# Editing a nanobody against a YlxR domain-containing protein

The nanobody covers a largely helical surface of a YlxR domain-containing protein from Campylobacterota, where hydrophobic side chains lie among polar groups near the chain's C-terminus.

Target sequence: MAKIINKPTRMCVVCRERSNQLSLLRLQCREGVLESHCGVGRSFYLCFNCIEHKKTPGLLARQCKSNALEMLKNRLKEIVVNDG

Starting nanobody: QVQLQESGGGLVQAGGSLRLSCAASGGSSNFYSMGWFRQAPGKEREFVAASLRVFGLTYYADSVRGRFTISRDNAKNTVYLEMNSLKPEDTAVYYCAANSGFTKKHEYEEVYQFWGQGTQVTVSS

In silico complex, binder last:
């Protein structure tokens, strides 16, 4: 049986544009640290166009309640490259 | 409706070079990954190279590493494959493919949603 995958629409926290969830990076913050969403806790989404956007470190800082912008930017890159 | 159109194929002597292009048109062309696959006569289609939208990430099959270079122009929704030091075993139909979903499985043809018609590359001895 071929399943039609109907994933919900979610909004990128940076550009506010809505897309299918499969086209977005799903993230979370745990104790000020940015992580890939691991199934538990509040998540937020980032589209591929905004991963390198100049506003993104500041918005990550808001989401994670952290002022470590370069660490958050570096952590985002690690997630995209390594955790996928 | 998204359409992919390859160009740049042809006949070249061993040791030569070709540059393939693949332009995407129609629909929303916001692709996470764009890449190239090839199919030689009597063989299964195989991964050649992929370019991801972010951080300049590129991936190559071992058989083409060091000889082929993939690049991407997001403003034109176009991906390129520069093929150098071509060998007769590079003879194949080359297919452009694109995927809008986030995935690390960019080497697997099953994850690509959109495909071009293919362009023939023939490398003579």
């Amino acid at each position: 049986m071929a399943k039609i995958i109907n994933k919900p629409t979610r909004m990128c926290v940076v550009c506010r544009e809505r897309s299918n969830q499969l086209s977005l990076l799903r993230l979370q913050c745990r104790e000020g640290v940015l992580e890939s969403h691991c199934g538990v806790g509040r998540s937020f989404y980032l589209c591929f166009n905004c991963i390198e956007h100049k506003k993104t470190p500041g918005l990550l800082a808001r989401q994670c309640k952290s002022n470590a912008l370069e660490m958050l930017k570096n952590r985002l890159k690690e997630i995209v490259v390594n955790d996928g | 409706q998204v359409q992919l159109q390859e160009s740049g194929g042809g006949l070249v002597q061993a040791g030569g070079s070709l540059r393939l292009s693949c332009a995407a048109s129609g629909g929303s062309s916001n692709f996470y990954s764009m890449g190239w696959f090839r199919q030689a006569p009597g063989k299964e289609r195989e991964f050649v190279a992929a370019s991801l939208r972010v951080f300049g990430l590129t991936y190559y099959a071992d058989s083409v590493r060091g000889r082929f270079t993939i690049s991407r122009d997001n403003a034109k929704n176009t991906v390129y494959l520069e093929m150098n030091s071509l060998k007769p075993e590079d003879t194949a139909v080359y297919y452009c493919a694109a995927n809008s979903g986030f995935t690390k499985k960019h080497e697997y043809e099953e994850v690509y949603q959109f495909w071009g018609q293919g362009t023939q590359v023939t490398v003579s001895s």

Numbering is sequential along each chain, not an antibody scheme. The nanobody's CDR1 meets target F48, CDR2 reaches from target N49 across to V80, and CDR3 spans target L22 and the C-terminal tail. All structures and binding effects described here are computed, not measured. Each variant edits the best design so far, and its edits are carried forward only where stated.

## F55W/K104L

Binder F55 rests against target I51, E52, K77 and V80, while binder K104 hydrogen-bonds to the backbone of target N82. Substituting tryptophan and leucine is predicted to be very harmful. No reliable pose emerges, so crowding by the larger ring and loss of the lysine's bond are only possible explanations.

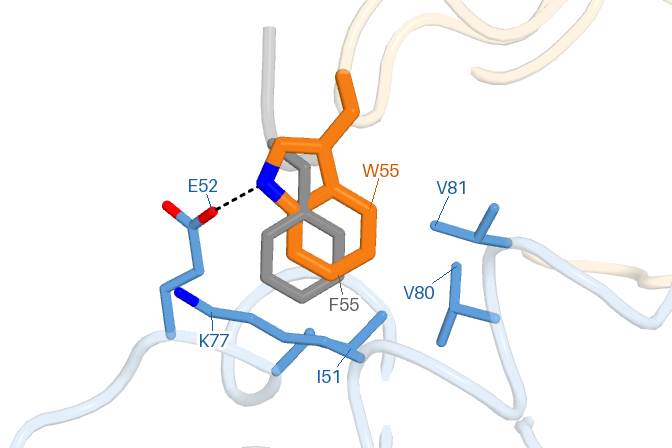
F55W, with the old side chain gray, the new one orange, and target I51, E52, K77, V80 and V81 blue. The close-ups each come from a single predicted structure, whose polar contacts are dashed; only those that persist from model to model count as bonds in the text.

## R53Y/G101L

Binder R53 hydrogen-bonds to target N49, and binder G101 grazes target L22. With tyrosine and leucine, predicted affinity is higher, and both edits are kept. Y53 retains the bond and lies against target F48 and N49, L101 reaches target I4 and L22, and binder N30 gains a bond to N49. Burying more hydrophobic surface probably helps, though neither edit is isolated.

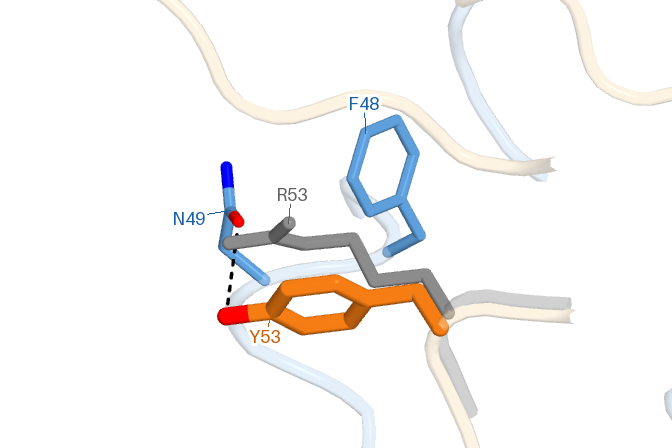
R53Y beside target F48 and N49.

## F31Q/Y32D/L101W/F102W

Binder F31 skims target F48, and binder Y32 leans on it. In CDR3, L101 touches target I4 and L22, while F102 contacts target L24, L25, F48 and I51 and bonds backbone to backbone with L22. The modelled interface deteriorates sharply, leaving no credible pose. Polar replacements near F48, or two bulky tryptophans, may be responsible.

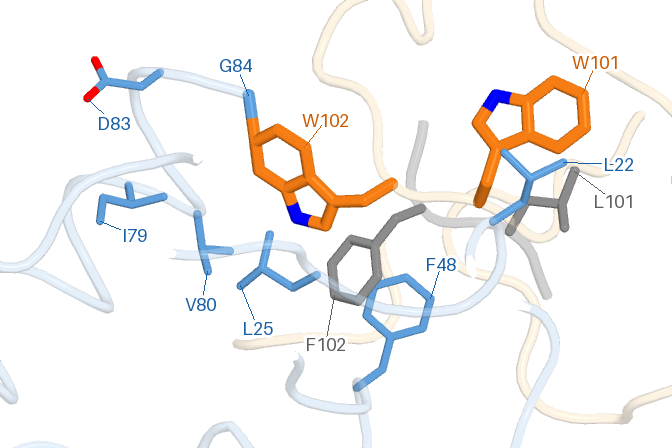
F102W and L101W near target L22, L25 and F48.

## Y32M/H106S

Binder Y32 contacts target F48, whereas binder H106 has no steady partner. The pair is predicted to be harmless but brings no gain. M32 still meets F48, now joined by binder V54, suggesting that another hydrophobic side chain can stand in for the ring.

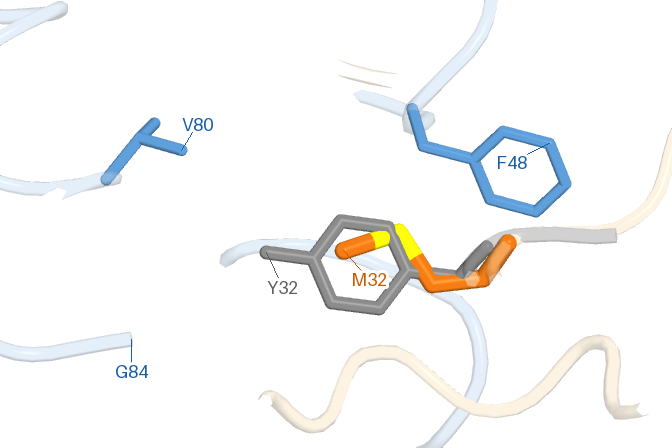
Y32M with target F48, V80 and G84.

## Y53L/H106E

Binder Y53 covers target F48 and bonds to N49; binder H106 makes no lasting contact. The modelled interaction gets weaker. Leucine still touches F48 but cannot supply the hydrogen bond, a plausible cost despite new bonds from binder S100 and K104 to target S23 and V81. The glutamate's charge could also matter.

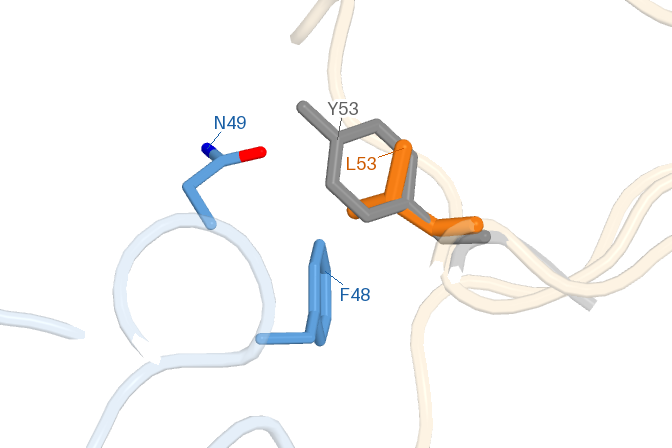
Y53L beside target F48 and N49.

## Y53R/F55Y/S100V/F102V

In CDR2, Y53 engages target F48 and N49, and F55 occupies the patch around target I51. In CDR3, S100 brushes target S23 and F48, and F102 spans target L24, L25, F48 and I51. Predicted affinity is about the same.

R53 keeps the N49 bond, Y55 keeps the old ring's contacts, and V100 adds a backbone bond to S23. V102 touches target S23, L24 and L25 and preserves the backbone bond to L22, perhaps explaining why a smaller residue suffices.

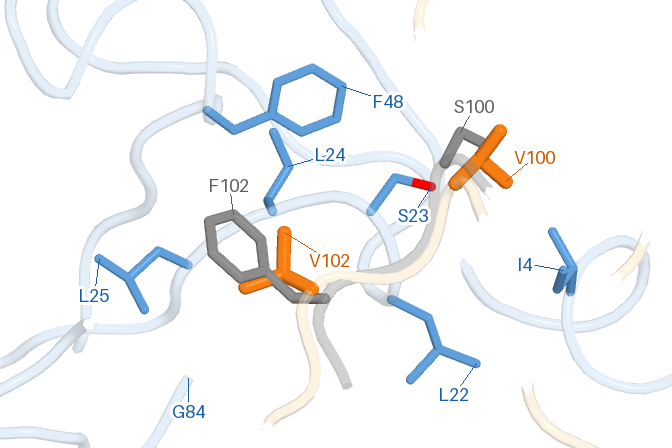
F102V and S100V near target L22, S23, L24 and L25.

## S28N/Y53R/F55Y/F102V

Binder S28 has no steady contact, while Y53, F55 and F102 sit against target N49, I51 and L25 respectively, among other neighbours. The modelled interaction holds level. N28 finds no partner, and the other three repeat their contacts from the previous variant, so their tolerance apparently does not require S100V.

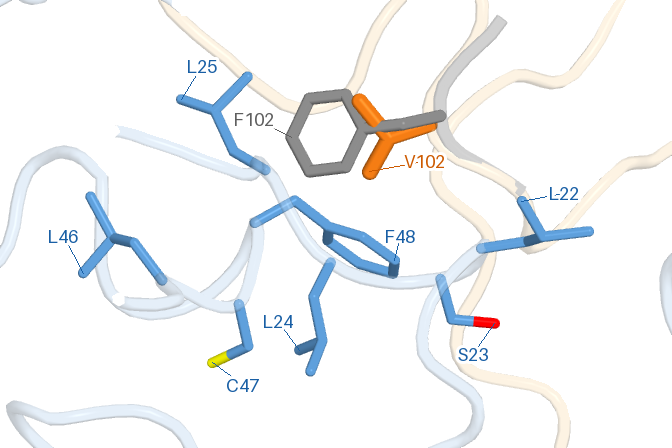
F102V with target L22, S23, L24, L25 and F48.

## L57R/L101Y

Binder L57 touches target V81, and binder L101 touches target I4 and L22. These edits are predicted to boost binding, and both are carried forward. R57 still meets V81, while Y101 retains only L22. Binder Y32 and S100 gain hydrogen bonds to target G84 and S23, although binder F102 loses target L24, F48 and I51. The benefit may come from this wider rearrangement.

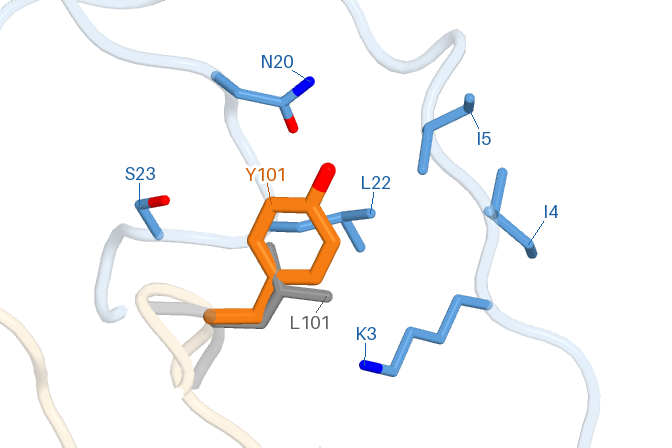
L101Y near target I4, L22 and S23.

## K104R/E110Q

Binder K104 bonds to the backbone of target N82 and lies along D83 and G84; binder E110 has no stable contact. Predicted affinity is much lower. R104 only grazes the target's tail, binder Y32 loses G84, and binder F102 loses D83 while regaining target F48 and I51. A looser hold on the tail is a likely cause.

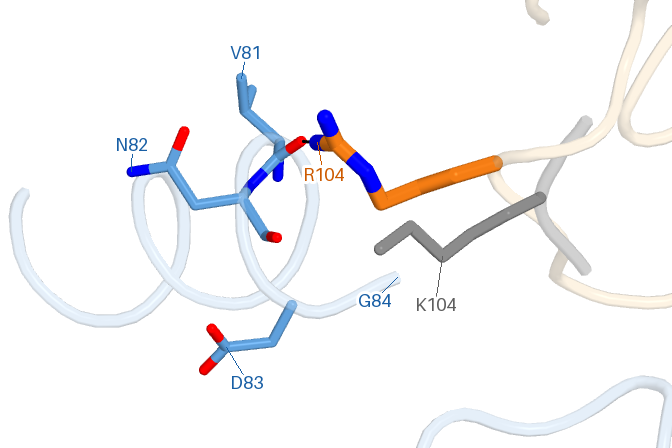
K104R beside target V81, N82, D83 and G84.

## Y53R/K104A

Binder Y53 bonds to target N49, and binder K104 to the backbone of target N82. Arginine and alanine together are predicted to be harmless, without advantage. R53 keeps its bond and touches target F48, while A104 touches only target G84. The lysine's bond therefore seems dispensable, making its loss alone a poor explanation for earlier declines.

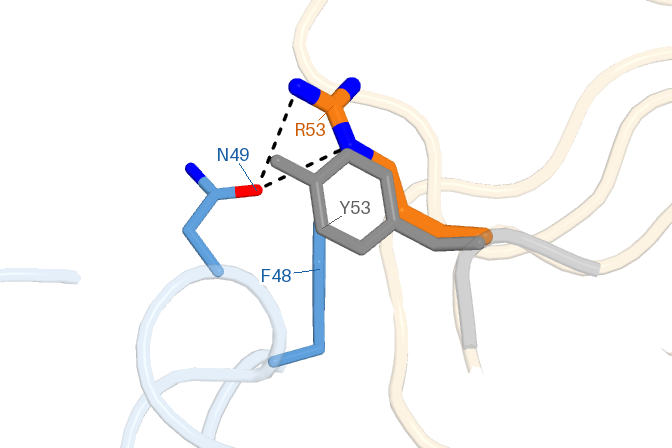
Y53R beside target F48 and N49.

## S28D/F55Y/Y101L/K104A

Binder S28 lacks a steady partner, F55 sits on the target's I51 patch, Y101 touches target L22, and K104 holds the target's tail. The modelled interface improves, and all four edits are kept.

Y55 and L101 preserve their predecessors' contacts, A104 touches target G84, and D28 remains unengaged. Binder F102 gains target S23 and L24, while binder Y32 and S100 lose their hydrogen bonds. These contacts do not clearly explain the gain.

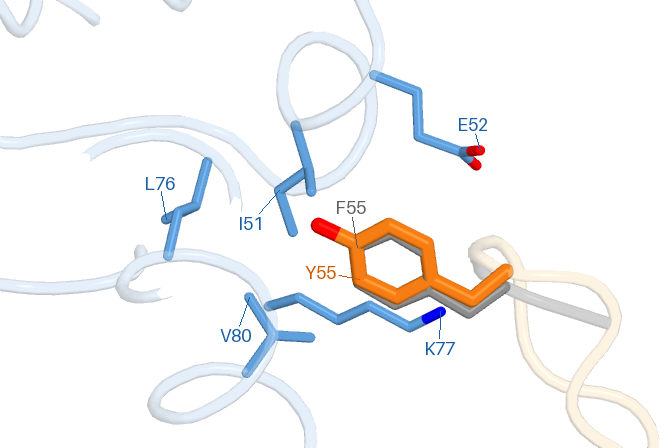
F55Y among target I51, E52, L76, K77 and V80.

## Y55H/T103N

Binder Y55 lies against target I51, E52, K77 and V80, and binder T103 skims target D83 and G84. The pair is predicted to diminish binding greatly, and no dependable pose results. Histidine may be too small and polar for this patch, though T103N could contribute.

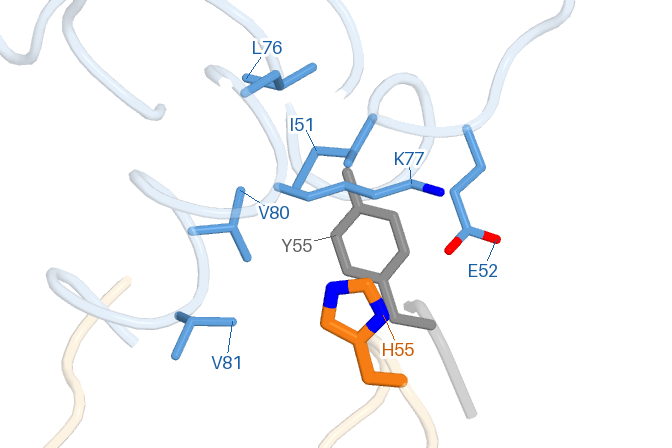
Y55H among target I51, E52, K77 and V80.

## N30K/Y55L/L101E/A104K

Binder N30 touches target F48 and bonds to N49. Binder Y55, L101 and A104 meet target I51, L22 and G84 respectively. The modelled interaction gets far weaker.

K30 forms a salt bridge with target E17, and K104 bonds to target N82. However, binder positions 30 and 53 lose their N49 bonds, L55 loses I51, and E101 puts a charge against hydrophobic L22. These costs probably outweigh the new polar contacts.

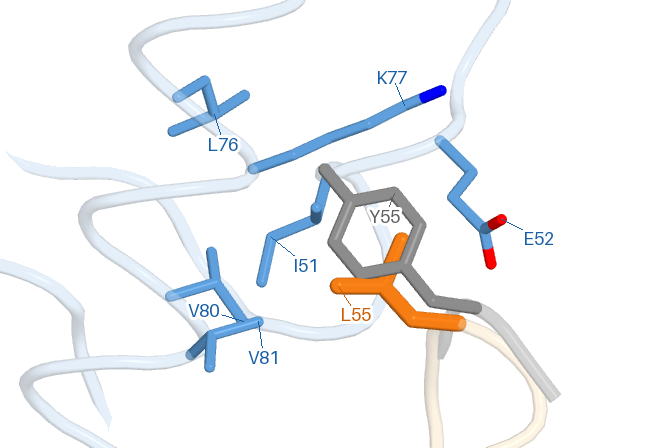
Y55L with target I51, E52, K77 and V80.

## Y32F/Y53N/Y55F/S100T

Binder Y32 touches target F48 and G84, Y53 engages target F48 and N49, Y55 covers the target's I51 patch, and S100 grazes target S23 and F48. This combination is predicted to be very harmful and yields no trustworthy pose. Since F55 served in earlier designs, suspicion falls more on the other edits, including removal of the ring at 53.

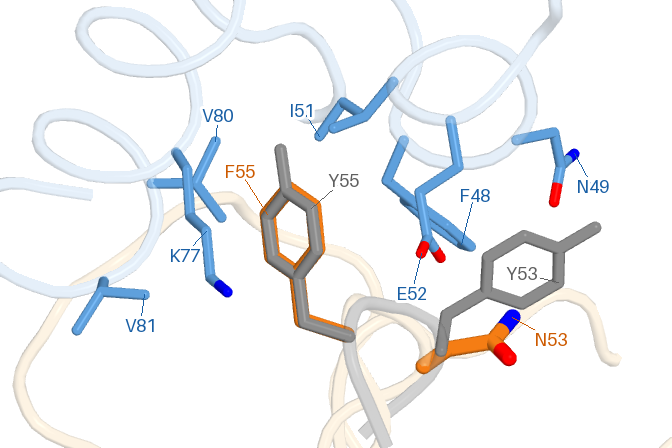
Y55F and Y53N near target F48, N49, I51 and E52.

## R57Y/A104Y

Binder R57 contacts target V81, and binder A104 contacts target G84. With two tyrosines, predicted affinity is far lower. Both rings reach target V80 and V81, and Y104 bonds to the backbone of target I79 and N82. Yet binder Y32 loses G84, and binder F102 loses target V80 and D83, so the added bulk may displace more useful contacts.

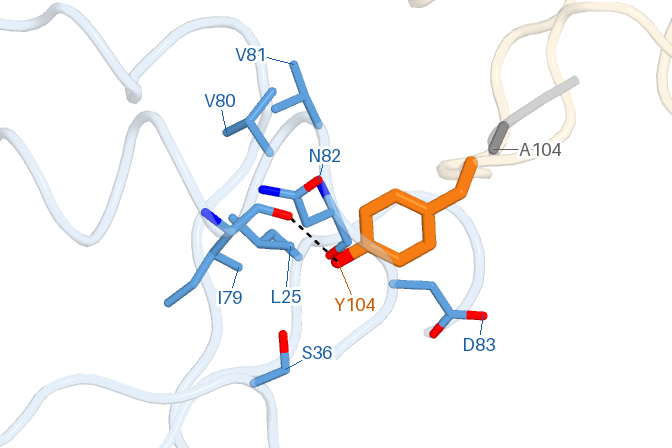
A104Y beside target I79, V80, V81, N82 and D83.

## N30K/Y55L/A104K/H106Y

Binder N30 bonds to target N49, and binder Y55 covers target I51. Binder A104 touches target G84, whose backbone now bonds to binder H106. The modelled interface deteriorates severely. K30 scarcely reaches N49, L55 loses I51, and Y106 has no steady partner, although K104 regains target N82. Binder L101 is intact here, so a large decline does not require L101E.

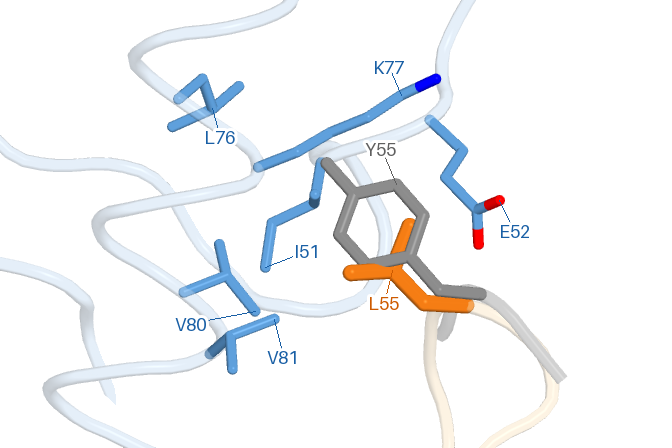
Y55L among target I51, E52, L76, K77 and V80.

## Y55I/F102M

Binder Y55 occupies the target's I51 patch, while binder F102 bridges the target's L22–L25 stretch and its V80, D83 and G84. Replacing both rings is predicted to diminish binding drastically, with no convincing pose. Because position 102 tolerated valine earlier, Y55I is the likelier cause, though methionine may behave differently.

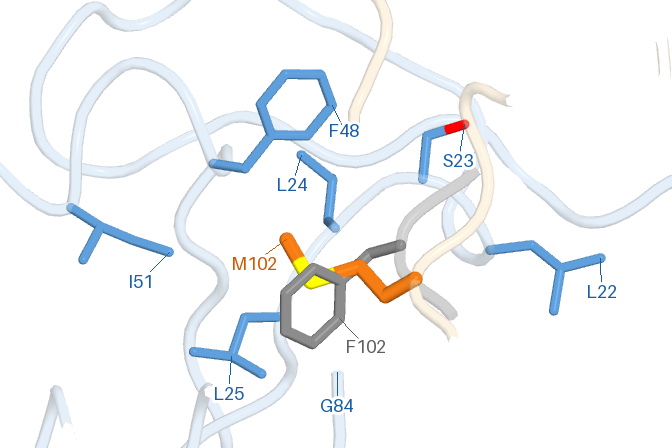
F102M near target L22, L24, L25 and F48.

## The final design: S28D/R53Y/F55Y/L57R/G101L/K104A

The best design overall comes from the S28D/F55Y/Y101L/K104A variant. Its predicted affinity is far higher than the starting nanobody's, and its interface is modelled with confidence.

Final sequence: QVQLQESGGGLVQAGGSLRLSCAASGGDSNFYSMGWFRQAPGKEREFVAASLYVYGRTYYADSVRGRFTISRDNAKNTVYLEMNSLKPEDTAVYYCAANSLFTAKHEYEEVYQFWGQGTQVTVSS

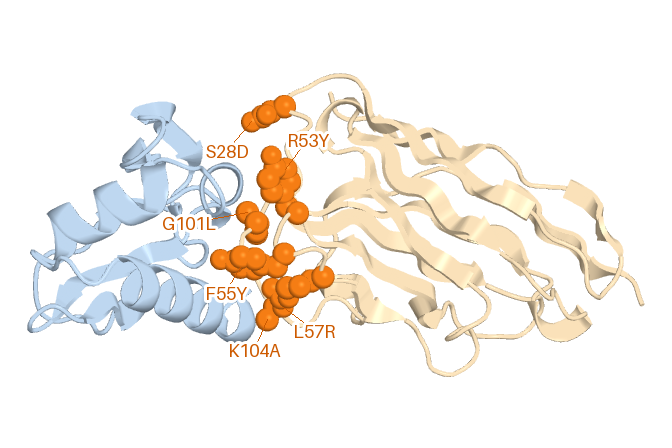
The final complex, with the target pale blue, the binder pale orange, and side chains that differ from the start as orange spheres.

## What this target wants from a binder

The predictions favor tyrosine or phenylalanine at binder position 55, against target I51, E52, K77 and V80. Around target F48 and N49, they favor hydrophobic cover combined with hydrogen bonding, supplied by binder N30, tyrosine or methionine at 32, and tyrosine or arginine at 53. Arginine at binder position 57 fits beside target V81.

In CDR3, they favor leucine or tyrosine at 101 against target L22, phenylalanine or valine at 102 with its backbone bond to L22 intact, and alanine or lysine at 104 beside the target's tail.

Because edits came in groups, the warnings are tentative. The predictions disfavor variants carrying tryptophan, histidine or aliphatic residues at binder position 55, leucine or asparagine at 53, lysine at 30, paired tryptophans at 101 and 102, or leucine, arginine or tyrosine at 104. New contacts appear to be worth little when they disturb those already holding target N49, I51 and the tail.